# Substitutions in a minibinder against a bacterial VOC domain-containing protein

The target is a bacterial VOC domain-containing protein.

Target sequence: MKNLINWFEIPVTDMARAIAFYEQVMQISLRRETMDGADLAVFPYAEPGPGGALIKQDDVAPVAQGVVIYLHTADLLASIERVVLAGGKCVLEPMVPGDDIGTIALFIDSEGNRIGLHQPA

Starting minibinder: RALADLPADEAEAYLERHAKRVLGTEGEFVSVEGDRARLAVRMPEILIETLQEQGEVEVSKLLAVRVASADGDRVELEFTPRSEEAVDELARRN

Backbone model:
Amino acid sequence: MKNLINWFEIPVTDMARAIAFYEQVMQISLRRETMDGADLAVFPYAEPGPGGALIKQDDVAPVAQGVVIYLHTADLLASIERVVLAGGKCVLEPMVPGDDIGTIALFIDSEGNRIGLHQPA
Amino acid sequence: RALADLPADEAEAYLERHAKRVLGTEGEFVSVEGDRARLAVRMPEILIETLQEQGEVEVSKLLAVRVASADGDRVELEFTPRSEEAVDELARRN
């Protein structure tokens, strides 16, 4: 059985600001796309996925509560420092929920979304 | 205790290593005066503007940072220890 998530989307208000934020925080390059009136910035991913994108669309708005997506990082402490430098805010300081899980944190991105970071054990 | 009380090469080495690990790019050490150390790096202009609007931000338990100067995507970041304990810890980590 493969992972249940095939695709995720993070709503943004300002695409240029959000791209700069996530490129800095995750140390990656996003690729712009347009799909039926939606403006996307696609995260790099390996097939078969999961993949995902920043999305700007009239009916879609950032939210600080609700579903939380945890993004992978190899260096969670450095990633959280980059969050702060890029104008975000750490709202759950790095912590270890269990021996085999690794380290997690939560931040508020440049757009107001609450996002997780996970550094596997 | 102040950053200038540390041997200059220890403060420089720490900040350059920190910039590479955190910013993912080579920082160029500029100077240390008292409790202030400057590092030159490249950053997207949007992020420089965001950081300038926030003033000084605490990037870790040990350090705060602000924009000291900027020209396009080139920025001098000024790092300041958050406490005297932070200076002692920086000395121990070298």
């Amino acid at each position: 059985m493969k992972n249940l998530i095939n695709w995720f989307e993070i709503p943004v208000t300002d695409m240029a600001r959000a791209i700069a934020f996530y490129e800095q925080v995750m140390q990656i390059s996003l690729r712009r796309e347009t799909m039926d009136g939606a403006d996307l910035a696609v995260f790099p991913y390996a097939e078969p996925g999961p993949g995902g994108a920043l999305i700007k669309q009239d009916d879609v708005a950032p939210v600080a509560q609700g579903v939380v997506i945890y993004l992978h990082t190899a260096d969670l402490l450095a990633s959280i420092e980059r969050v702060v430098l890029a104008g975000g805010k750490c709202v759950l300081e790095p912590m270890v929920p269990g021996d085999d899980i690794g380290t997690i944190a939560l931040f508020i991105d440049s757009e107001g979304n609450r996002i997780g970071l996970h550094q596997p054990a | 205790r102040a950053l200038a009380d540390l041997p200059a090469d220890e403060a420089e080495a720490y900040l350059e290593r920190h910039a590479k690990r955190v910013l993912g790019t080579e920082g160029e050490f500029v100077s240390v005066e008292g409790d202030r150390a400057r590092l030159a790096v490249r950053m997207p202009e949007i992020l420089i503007e965001t950081l300038q609007e926030q003033g000084e931000v605490e990037v870790s338990k040990l350090l705060a940072v602000r924009v000291a100067s900027a020209d396009g995507d080139r920025v001098e970041l000024e790092f300041t220890p958050r406490s005297e304990e932070a200076v002692d810890e920086l000395a121990r980590r070298n």

Every structure and binding outcome here comes from computational prediction, not from measurement.

## Step 1: V22S

Val22, in the binder's first helix, packs against the target's Ala78 and Glu81 and makes a backbone hydrogen bond to Arg82. What happens with serine there?

Prediction: The variant ranks worse than the starting design, which remains the incumbent. Ser22 hydrogen-bonds to Glu81, but this apparently cannot repay the lost packing and the bond to Arg82.

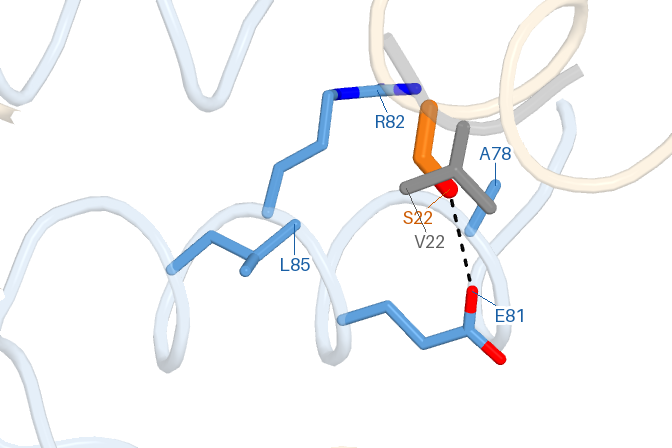
V22S near target Ala78, Glu81, Arg82 and Leu85, with the old side chain gray, the new one orange and target residues blue. Only one of the repeated predictions is pictured each time, with dashes for its possible hydrogen bonds; only those that persist from model to model count as bonds in the text.

## Step 2: V57W

The binder's loop residue Val57 rests on target Val84. How does tryptophan compare?

Prediction: It ranks far worse, and no reliable binding arrangement emerges. The large indole ring may not fit where valine sits.

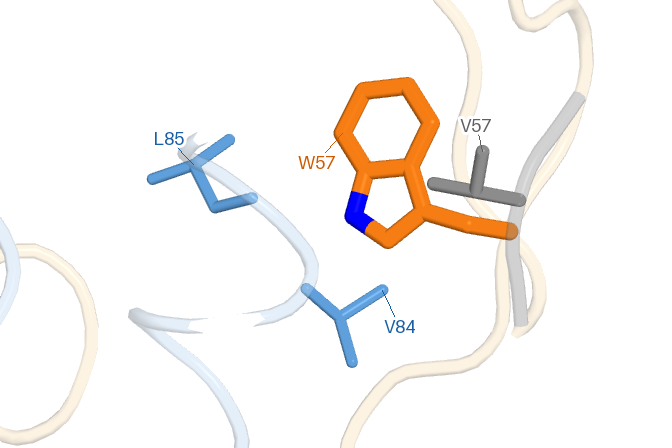
V57W with target Val84 and Leu85.

## Step 3: M43T

Met43, in a binder loop, only grazes target Leu85. What does threonine do here?

Prediction: The substitution is very harmful, leaving the binder's placement uncertain. So faint a contact does not explain this; methionine may support the binder's own fold.

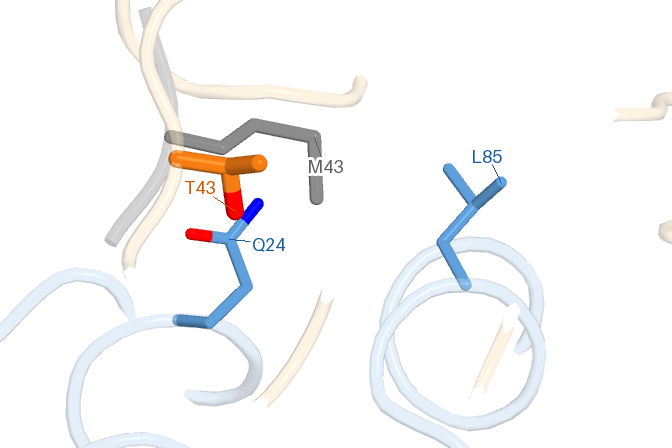
M43T with target Gln24 and Leu85.

## Step 4: L23E

Leu23, in the binder's first helix, lies against target Leu85. What follows if it becomes glutamate?

Prediction: The design ranks far worse and has no dependable docking. A charge probably sits poorly against a hydrophobic leucine.

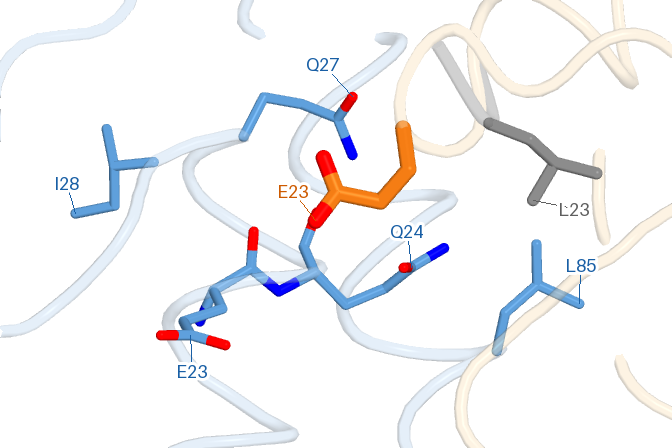
L23E laid onto the earlier design's pose, with target Glu23, Gln24, Gln27, Ile28 and Leu85.

## Step 5: L47Y

From the binder's second helix, Leu47 packs on target Ala20, Gln24 and Ala86. How does tyrosine fare?

Prediction: Tyrosine is strongly harmful. The modelled complex is too uncertain to read contacts from, so the cause stays open.

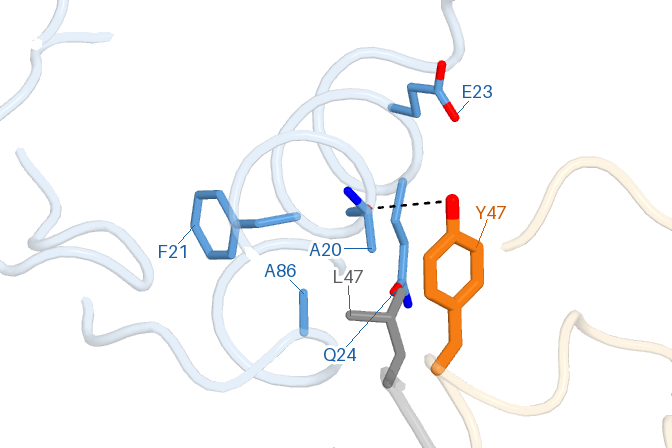
L47Y with target Ala20, Phe21, Glu23, Gln24 and Ala86.

## Step 6: L51E

Leu51, also in the binder's second helix, just brushes target Leu85. What is the effect of glutamate?

Prediction: This ranks far worse, with no trustworthy pose. Leucine may belong to a hydrophobic cluster around Leu85, where burying a charge would be costly.

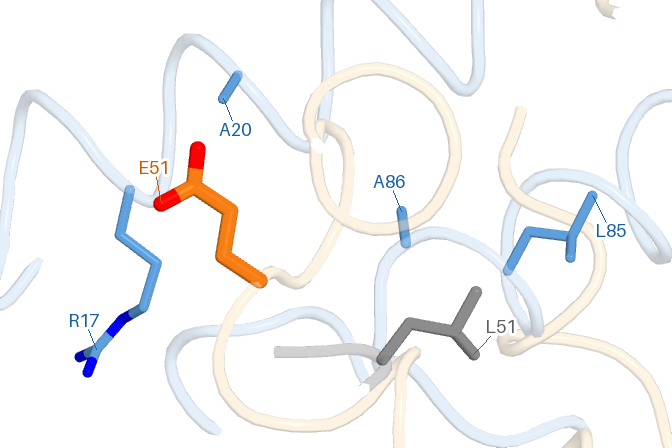
L51E laid onto the earlier design's pose, with target Arg17, Ala20, Leu85 and Ala86.

## Step 7: R21M

Arg21, in the binder's first helix, forms a salt bridge with target Asp75, packs on Ala78 and makes a backbone hydrogen bond to Arg82. What changes with methionine?

Prediction: The substitution is harmful. Met21 hardly reaches Ala78 and Arg82, and binder Val22 leaves Ala78, though Leu23 gains a backbone hydrogen bond to target Gln24. Losing the salt bridge and the packing probably outweighs that gain.

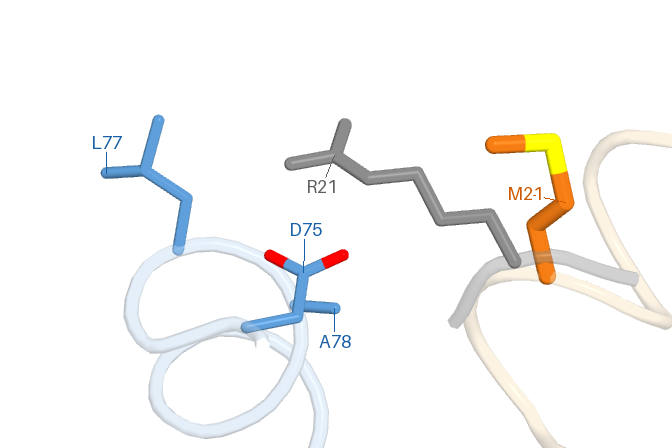
R21M with target Asp75, Leu77 and Ala78.

## Step 8: L47I

Binder Leu47 contacts target Ala20, Gln24 and Ala86. How does its isomer isoleucine compare?

Prediction: The swap is harmless but ranks about level, so the incumbent stays. Ile47 drops Gln24 and keeps both alanines, and its similar hydrophobic bulk seems to suffice.

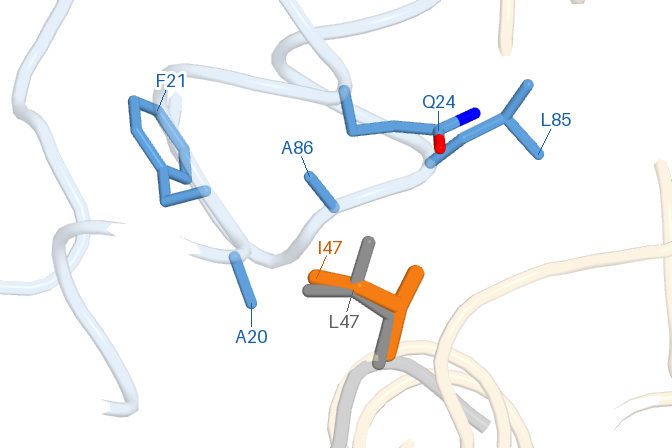
L47I with target Ala20, Phe21, Gln24, Leu85 and Ala86.

## Step 9: I46E

Ile46, in the binder's second helix, leans on target Arg17. What happens when glutamate faces that arginine?

Prediction: The variant ranks worse, and its position on the target is unresolved. Opposite charges could pair, but nonpolar packing may matter more here.

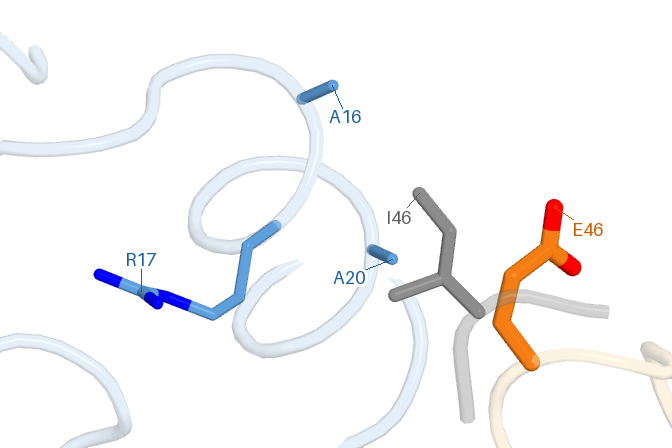
I46E with target Ala16, Arg17 and Ala20.

## Step 10: V65F

Val65, on a binder strand, packs against target Leu85. What does phenylalanine bring?

Prediction: It is harmful, and no convincing complex forms. Both residues are hydrophobic, so size or shape is the likely problem.

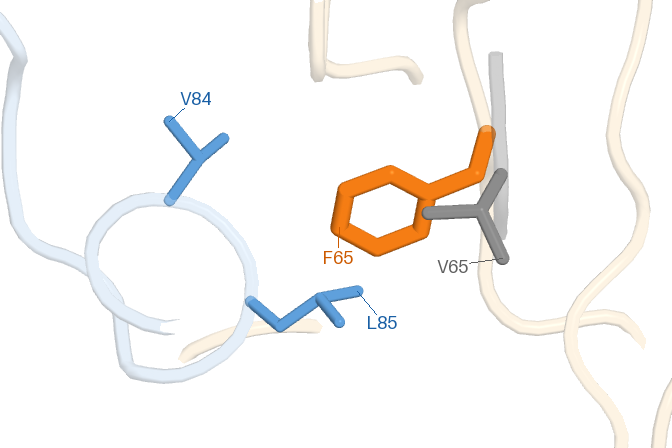
V65F with target Val84 and Leu85.

## Step 11: H18F

His18, in the binder's first helix, hydrogen-bonds to target Glu81. How does the design respond to phenylalanine?

Prediction: It ranks far better, and H18F becomes the incumbent. Phe18 trades the hydrogen bond for packing on Leu85. Binder Val59 gains contact with Glu81, while Val22 loses Ala78. Covering hydrophobic surface is plausibly worth more than a polar bond that water can also supply.

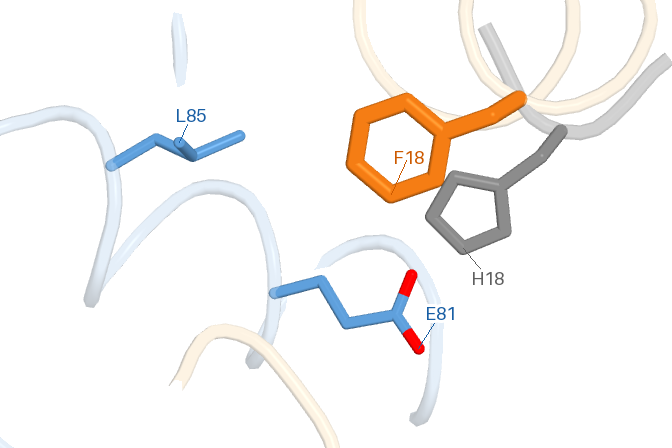
H18F with target Glu81 and Leu85.

## Step 12: E58V

With Phe18 carried forward, what does valine do in place of Glu58, a binder loop residue that skims target Val84?

Prediction: The ranking is essentially unchanged, and valine is not kept. Val58 also only skims Val84, though binder Leu51 now packs on Leu85. Position 58 seems too peripheral to matter much.

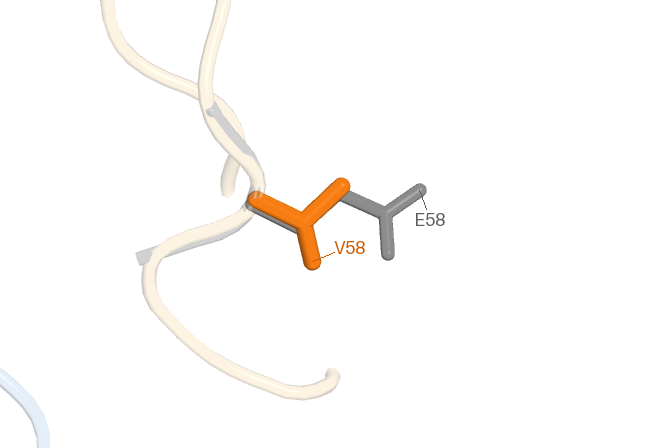
Close-up of the binder's E58V substitution.

## Step 13: L47F

In the incumbent, binder Leu47 still lies on target Ala20, Gln24 and Ala86. What about phenylalanine?

Prediction: Phenylalanine ranks worse. It packs on Gln24, Leu85 and Ala86. Binder Ile46 moves from Arg17 to Ala20, Thr50 meets Ala86 and Leu51 meets Leu85, while Phe18 loses Leu85. These mixed changes offer no clear explanation.

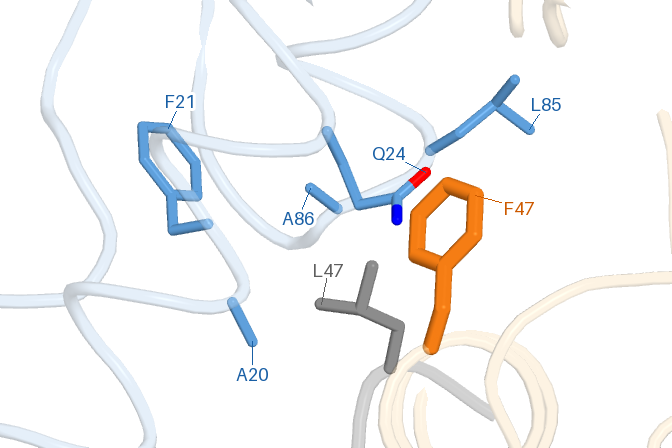
L47F with target Ala20, Phe21, Gln24, Leu85 and Ala86.

## Step 14: L51S

Binder Leu51 makes only glancing contact with target Leu85. How does small, uncharged serine do?

Prediction: It is very harmful, and the binder finds no well-defined placement. Together with L51E, this suggests that hydrophobic bulk is needed here, perhaps for the binder's own packing.

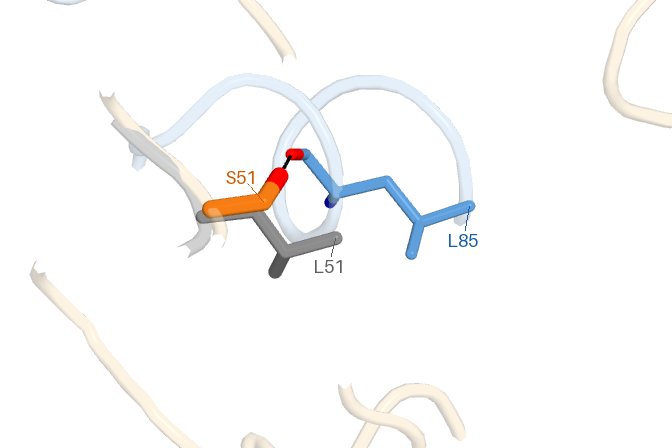
L51S with target Leu85.

## Step 15: L23A

Binder Leu23 now only lightly touches target Gln24, Gln27 and Leu85. What comes of trimming it to alanine?

Prediction: The design ranks far worse. Ala23 retains just a faint touch on Gln27. Binder Arg21 switches its salt bridge from Asp75 to Glu81, Phe18 gains Glu81 and Ser60 loses it, and Val22 gains Leu85 but loses its bond to Arg82. Leucine's bulk probably holds the first helix in position, a role that glutamate may also fail to fill.

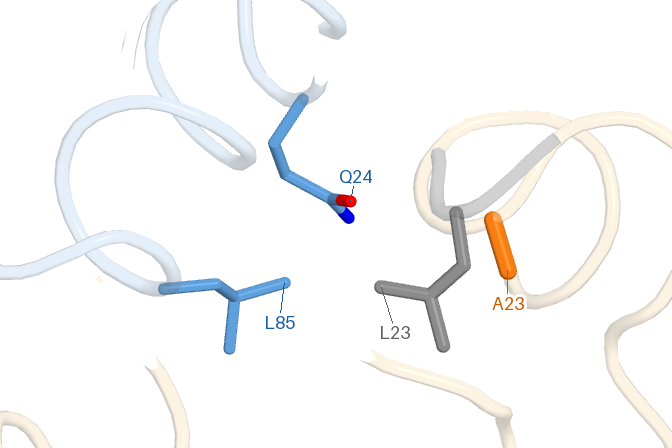
L23A with target Gln24 and Leu85.

## Step 16: R21K

Binder Arg21 pairs with target Asp75, lies on Ala78 and bonds through the backbone to Arg82. How does lysine compare?

Prediction: Lysine is harmful. It preserves the salt bridge and the backbone bond but no longer packs on Ala78. Since methionine also loosens that contact, the site seems to want arginine's shape as well as its charge.

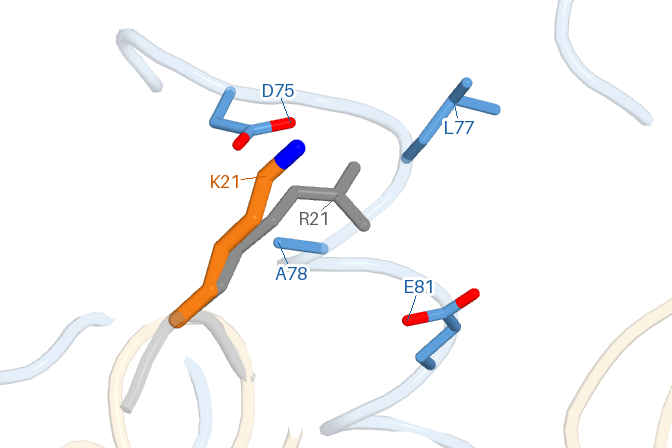
R21K with target Asp75, Leu77, Ala78 and Glu81.

## Step 17: L47R

What if arginine replaces binder Leu47 against target Ala20, Gln24 and Ala86?

Prediction: The variant ranks worse. Arg47 packs only on Gln24, and the other binder contacts shift as they do with L47F. A charged side chain may be a poor match for this largely nonpolar patch.

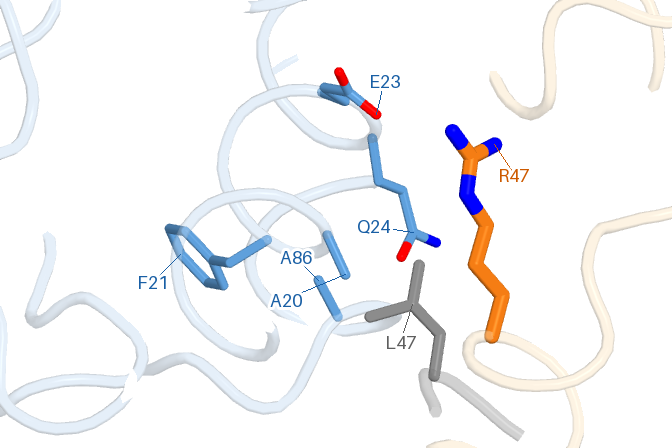
L47R with target Ala20, Phe21, Glu23, Gln24 and Ala86.

## Step 18: L47W

And if tryptophan takes over from binder Leu47 beside target Ala20, Gln24 and Ala86?

Prediction: The substitution is helpful and joins H18F in the incumbent. Trp47 packs on Gln24. Binder Ile46 moves from Arg17 to Ala20, Thr50 reaches Ala86 and Val22 regains Ala78, while Phe18 loses Leu85. The broad indole may fit especially well against Gln24, but arginine gives similar contacts and ranks worse, so contacts alone do not explain the gain.

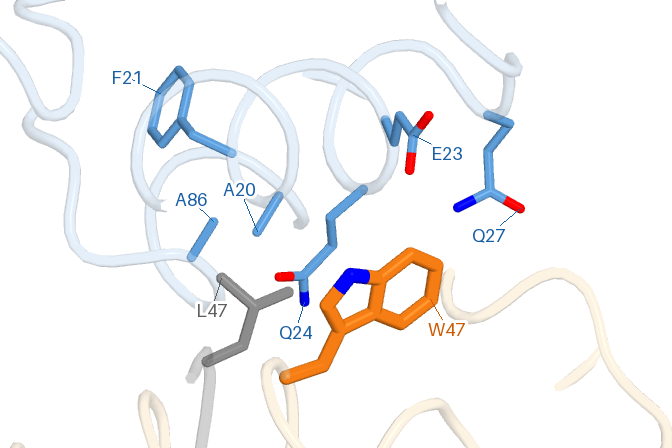
L47W with target Ala20, Phe21, Glu23, Gln24, Gln27 and Ala86.

## The resulting design

The best design overall is H18F+L47W. It ranks far better than the start, and its interface is predicted with confidence.

Final sequence: RALADLPADEAEAYLERFAKRVLGTEGEFVSVEGDRARLAVRMPEIWIETLQEQGEVEVSKLLAVRVASADGDRVELEFTPRSEEAVDELARRN

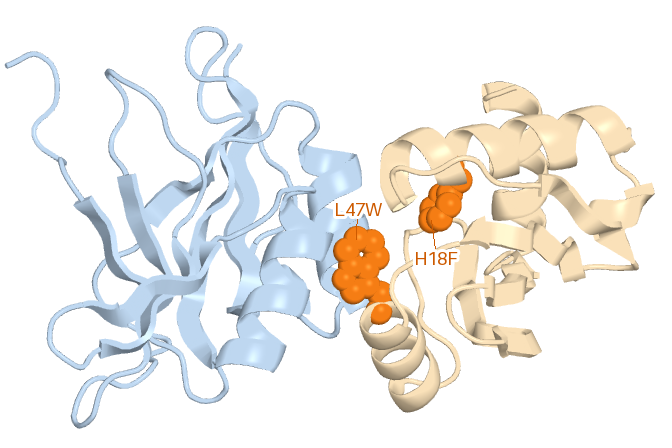
The whole final complex, with the target pale blue, the binder pale orange and the substituted side chains as orange spheres.

## What does this target want from a binder?

The predictions favor nonpolar cover for the target's helical surface around Val84 and Leu85. Binder Val57 meets Val84, Leu51 and Val59 meet Leu85, and Gln54 hydrogen-bonds to the Leu85 backbone. Nearby, binder Val22 packs on Ala78 and Glu81 and bonds to Arg82, while Val59 and Ser60 also lie on Glu81. Binder position 21 favors arginine, which both pairs with Asp75 and covers Ala78. Position 18 favors phenylalanine over histidine, although its Leu85 contact does not persist in the final model.

On the adjoining patch, the predictions favor binder Ile46 on Ala20, Thr50 on Ala86 and Trp47 on Gln24. Position 47 is selective: leucine and isoleucine are about equal, while phenylalanine and arginine rank worse, as does tyrosine, tested only alongside His18.

The substitutions to avoid, by these predictions, are glutamate at binder positions 23, 46 and 51, smaller side chains at 22, 23, 43 and 51, and bulky rings at 57 and 65. Met43, Leu23 and Leu51 show that even a residue making light contact with the target can be costly to replace.